The target was the bacterial iron donor protein CyaY.

Target sequence: MHMEEKEYRQVVDQTFKTIERAFDGVDPDVAEFEFSQGAVTILFSDKSRCILSTQPSVRQIWLAAASRGIAHHFDYNGKTSQWVDDKGKGVELTSYLRSLVRESVGVELNL

Starting binder: NPKIEALKRGVNIVHRLAKPLTFPYSDEIEDLRARGDLAGAERARKEWVSIIAALYGIQDAMKAEIKRLESQ

Every structure and outcome described here was computed, and none was measured at the bench.

## Mutant 1: R33M

When R33M was modeled, the complex was severely destabilized. Binder R33, on helix 1, had hydrogen-bonded to the backbone of target R68 and G69. Methionine has no side-chain donor and found no stable partner. Binder I29, R45 and V49 also lost contacts, although I52 gained one with target A66, suggesting that the arginine helped seat this whole region. The starting design remained the incumbent.

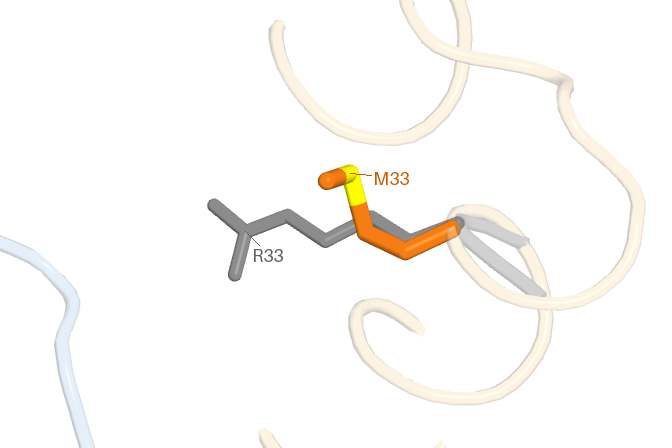
R33M with the old binder laid onto the new pose, old side chain gray and new orange; target residues, blue in other close-ups, are too distant to be drawn. In every panel, a dashed line is a polar contact in that particular model; some don't hold up in repeat predictions, and the text doesn't count them.

## Mutant 2: Y56S

All told, Y56S was predicted to bind more strongly, and it became the incumbent. On helix 2, the tyrosine had rested against target T41 and R49; serine gave up T41 but added a hydrogen bond to R49. Binder K8, V11 and N12 made new contacts with target Q37, while binder F23 and R33 each lost some of theirs. The gain may therefore have come partly from a broader resettling of the binder.

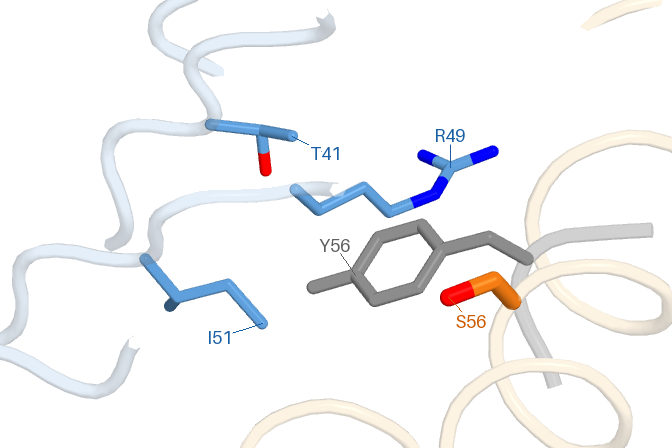
Y56S beside target T41, R49 and I51.

## Mutant 3: F23K/R33Q/D60E

When it came to F23K/R33Q/D60E, predicted binding got far worse. In the incumbent, binder F23 lay against target W62, A71, H72 and H73, R33 bonded to the backbone of target R68, and D60 paired with target R49. The mutant could not be placed reliably. A charge in an aromatic patch, a shorter donor or a longer acid could each have been responsible.

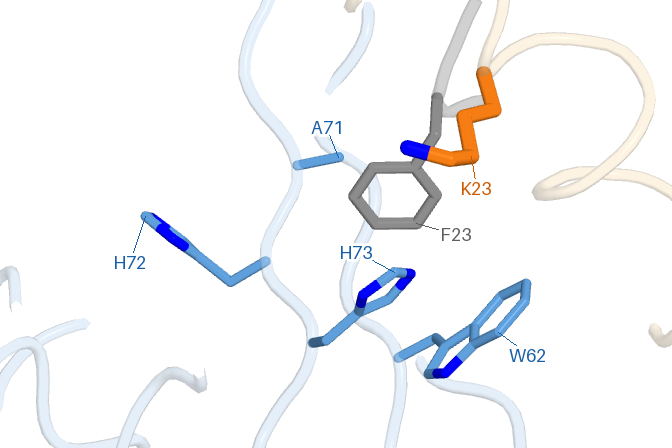
F23K laid onto the earlier pose, with target W62, A71, H72 and H73.

## Mutant 4: K63R

For K63R, the predicted affinity went down. Lysine and arginine at this helix 2 position both lay against target E34 and formed a salt bridge with it. The contacts did not explain the loss, and the binder kept its lysine.

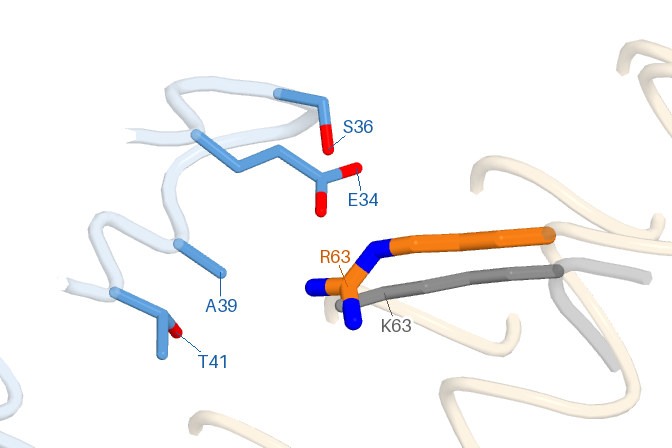
K63R near target E34, S36, A39 and T41.

## Mutant 5: K19T/R33Q/R45V

Following K19T/R33Q/R45V, the target was expected to be bound far more weakly than by the incumbent. Binder K19, R33 and R45 had hydrogen-bonded to the target backbone at T54, R68 and S67, respectively, and the lysine also touched target W62. No dependable arrangement emerged for the mutant. Shorter, neutral side chains plausibly could not maintain those bonds, but their separate effects were not resolved.

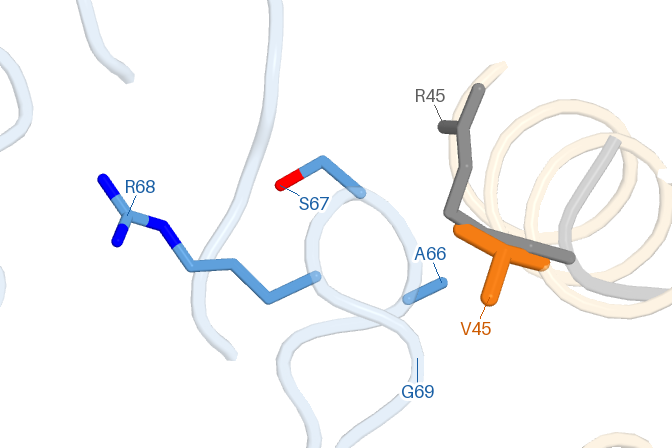
R45V laid onto the earlier pose, with target A66, S67, R68 and G69.

## Mutant 6: W48Y

With the binder carrying W48Y, computed affinity fell sharply. The tryptophan, on helix 2, had covered target A66, G69 and I70, whereas the mutant's placement was uncertain. Alanine and glycine leave a shallow surface that suits a broad indole, and I suspect that the smaller tyrosine ring could not cover it as well.

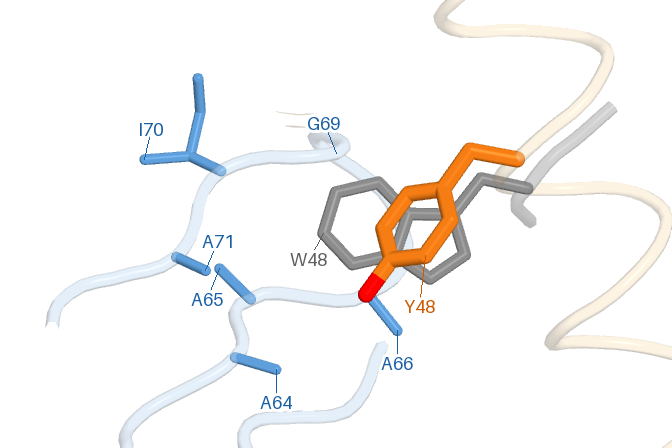
W48Y with target A64, A65, A66, G69, I70 and A71.

## Mutant 7: H15N/F23L/D60W

When H15N/F23L/D60W was modeled, the complex was greatly destabilized. Binder H15 had bonded to the backbone of target S36 and touched target A39, F23 had occupied the patch around target W62, and D60 had paired with target R49. Tryptophan cannot make that salt bridge, but with simultaneous changes and no trustworthy structure, no single substitution could be blamed.

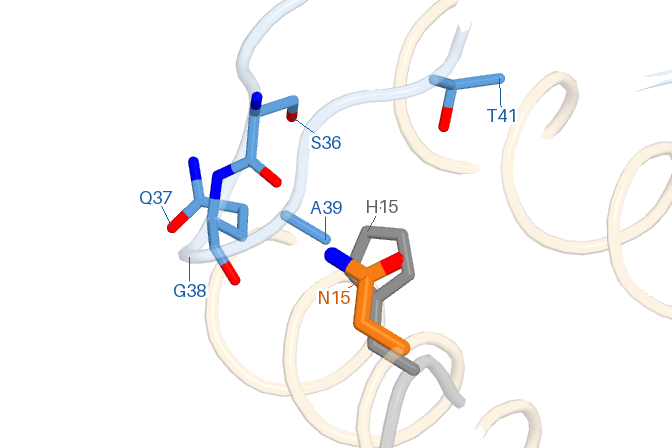
H15N laid onto the earlier pose, with target S36, Q37, G38, A39 and T41.

## Mutant 8: R45H

Overall, R45H was predicted to bind much more weakly. From helix 2, the arginine had lain against target S67 and hydrogen-bonded to its backbone. Histidine is shorter and mostly neutral, so it probably could not do the same, although the mutant's geometry was too uncertain to confirm this.

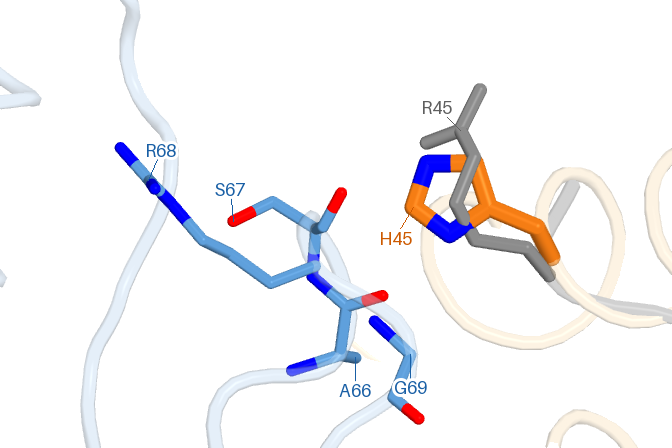
R45H laid onto the earlier pose, with target A66, S67, R68 and G69.

## Mutant 9: D60Y

As for D60Y, modeled binding got far worse. The aspartate on helix 2 had formed a salt bridge with target R49, and the mutant had no well-defined binding mode. Here position 60 changed alone, implicating the lost negative charge, the added bulk, or both. Y56S remained the incumbent.

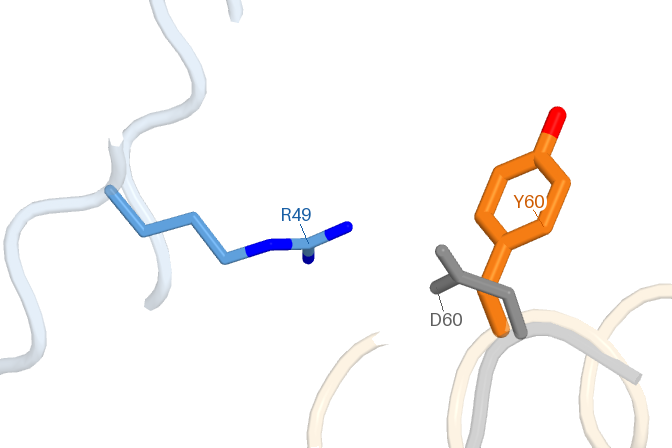
D60Y laid onto the earlier pose, with target R49.

## Mutant 10: N12M/F23T/I52M

Following N12M/F23T/I52M, the target was predicted to be bound better than by the incumbent, and all three substitutions were carried forward. Binder M12 gave up the asparagine's hydrogen bond to the backbone of target Q37 and only grazed that residue. T23 just brushed target W62 and H73, where phenylalanine had made broad contact. M52, like the isoleucine, hardly reached target A66. These thinner contacts did not explain the gain, and no substitution could be credited alone.

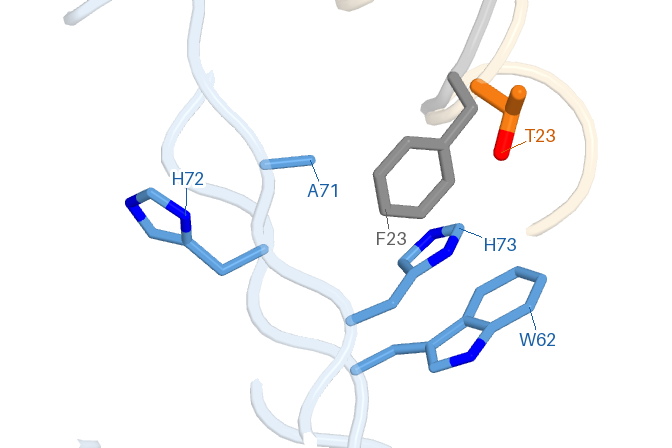
F23T with target W62, A71, H72 and H73.

## Mutant 11: S26T/E30I/K63H

Once the binder carried S26T/E30I/K63H, its predicted affinity dropped steeply. Binder S26 had sat against target A71, E30 had formed salt bridges with target K87 and K89, and K63 had paired with target E34. The mutant could not be positioned with confidence. Lost charge pairing was a plausible cause, though crowding by the branched threonine could not be excluded.

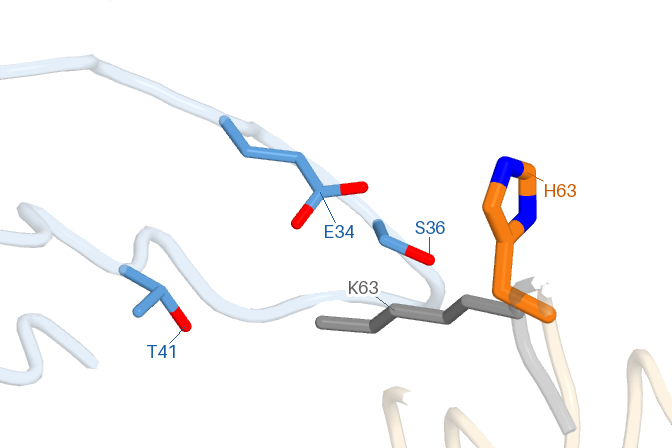
K63H laid onto the earlier pose, with target E34, S36 and T41.

## Mutant 12: S56Y

When S56Y was modeled, the complex was stabilized, and this mutant became the incumbent. The serine by now simply rested against target R49, without its earlier hydrogen bond, while the restored tyrosine reached both R49 and the target's hydrophobic I51. Serine had been preferred before N12M/F23T/I52M, so the better residue here apparently depended on the rest of the binder and how it was seated.

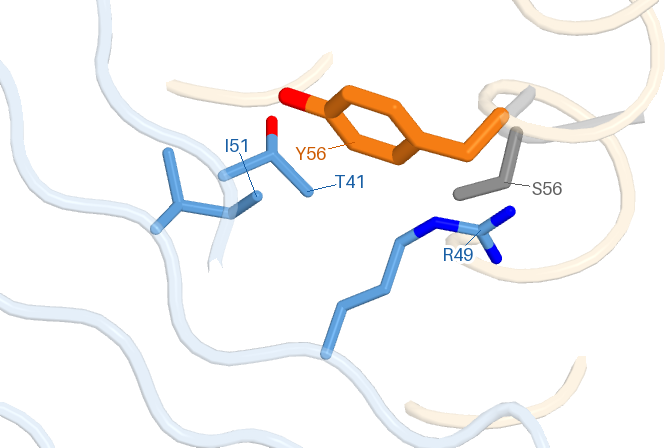
S56Y beside target T41, R49 and I51.

## Mutant 13: I29L

On balance, I29L was predicted to bind more weakly. Both isomers, on helix 1, contacted target G69, and binder R33 even gained packing and a backbone hydrogen bond with that glycine. The contacts left the loss unexplained, and isoleucine stayed.

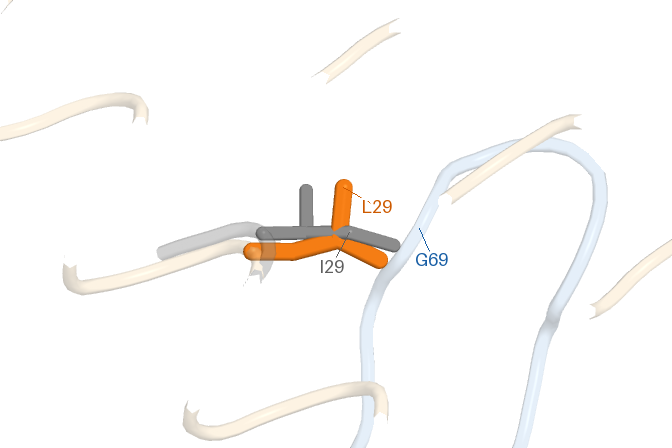
I29L beside target G69.

## Mutant 14: K8Q

In the case of K8Q, predicted binding stayed about where it was. The lysine on helix 1 had leaned on target Q37, which the new glutamine only skimmed. That contact seemed to contribute little, and the incumbent was retained with K8.

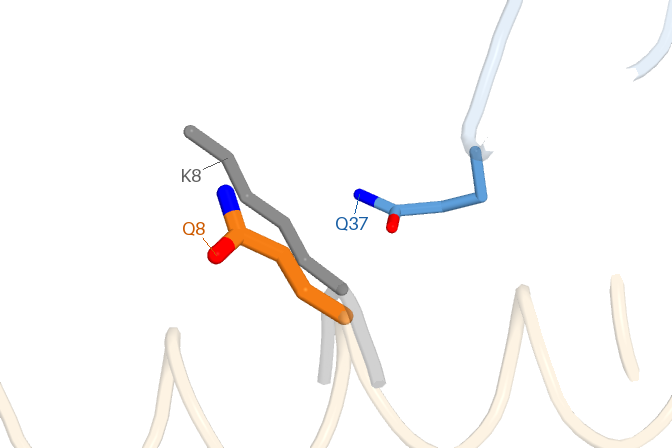
K8Q beside target Q37.

## Mutant 15: Y56M

Y56M came back with lower computed affinity and was not kept. Methionine preserved the contact with target R49 but lost the one with target I51. Serine had also lacked I51 in this background, which supported the idea that reaching it was part of the tyrosine's advantage here.

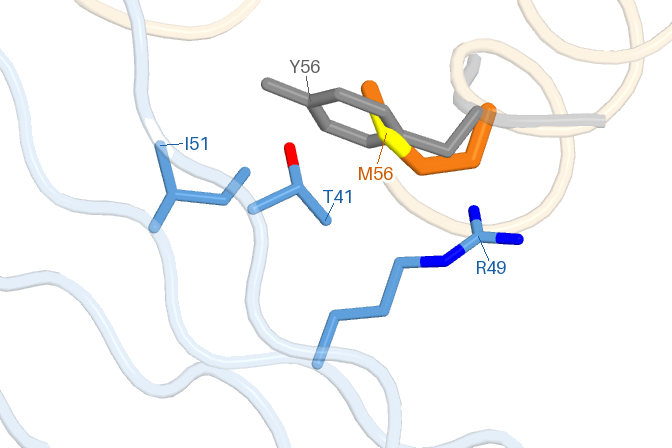
Y56M beside target T41, R49 and I51.

## Mutant 16: K8Y/V11L/R45Q

With K8Y/V11L/R45Q in the binder, expected affinity fell a long way. Binder K8 and V11 had both touched target Q37, and R45 had bonded to the backbone of target S67. No reliable complex was obtained. The R45H result made loss of the arginine a reasonable suspect, but the larger residues on helix 1 may also have contributed.

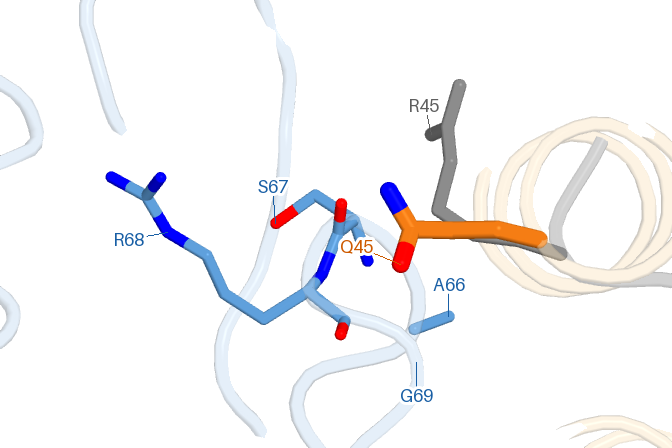
R45Q laid onto the earlier pose, with target A66, S67, R68 and G69.

## The final design and the target's preferences

Mutant 12 was the best design, predicted to bind far better than the start. With position 56 back to tyrosine, it differed from the start only by N12M/F23T/I52M.

Final binder: NPKIEALKRGVMIVHRLAKPLTTPYSDEIEDLRARGDLAGAERARKEWVSIMAALYGIQDAMKAEIKRLESQ

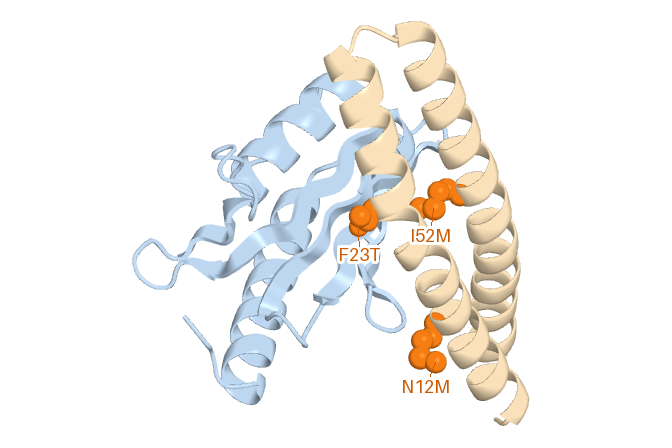
The final complex, with the target pale blue, the binder pale orange and side chains that differ from the start as orange spheres.

The predictions favored a binder that held the target's A66 to I70 stretch with a broad aromatic, W48, and long hydrogen-bond donors, R33 and R45, directed at the backbone. They also favored aspartate at binder position 60, opposite target R49. A lone substitution at each of these sites was very costly. Lysine was preferred to arginine at binder 63, facing target E34, and isoleucine to leucine at binder 29.

Binder H15 and K19 supplied further hydrogen bonds to the target backbone, and E30 paired with target K89, although these were changed only in combination. Binder position 8 tolerated glutamine, and M12, T23 and M52 were favored as a set. Alongside that set, position 56 did best as a tyrosine spanning target R49 and I51. The predictions argued against shortening the backbone-binding arginines, shrinking the tryptophan, removing paired charges, or assuming that a conservative substitution would be harmless.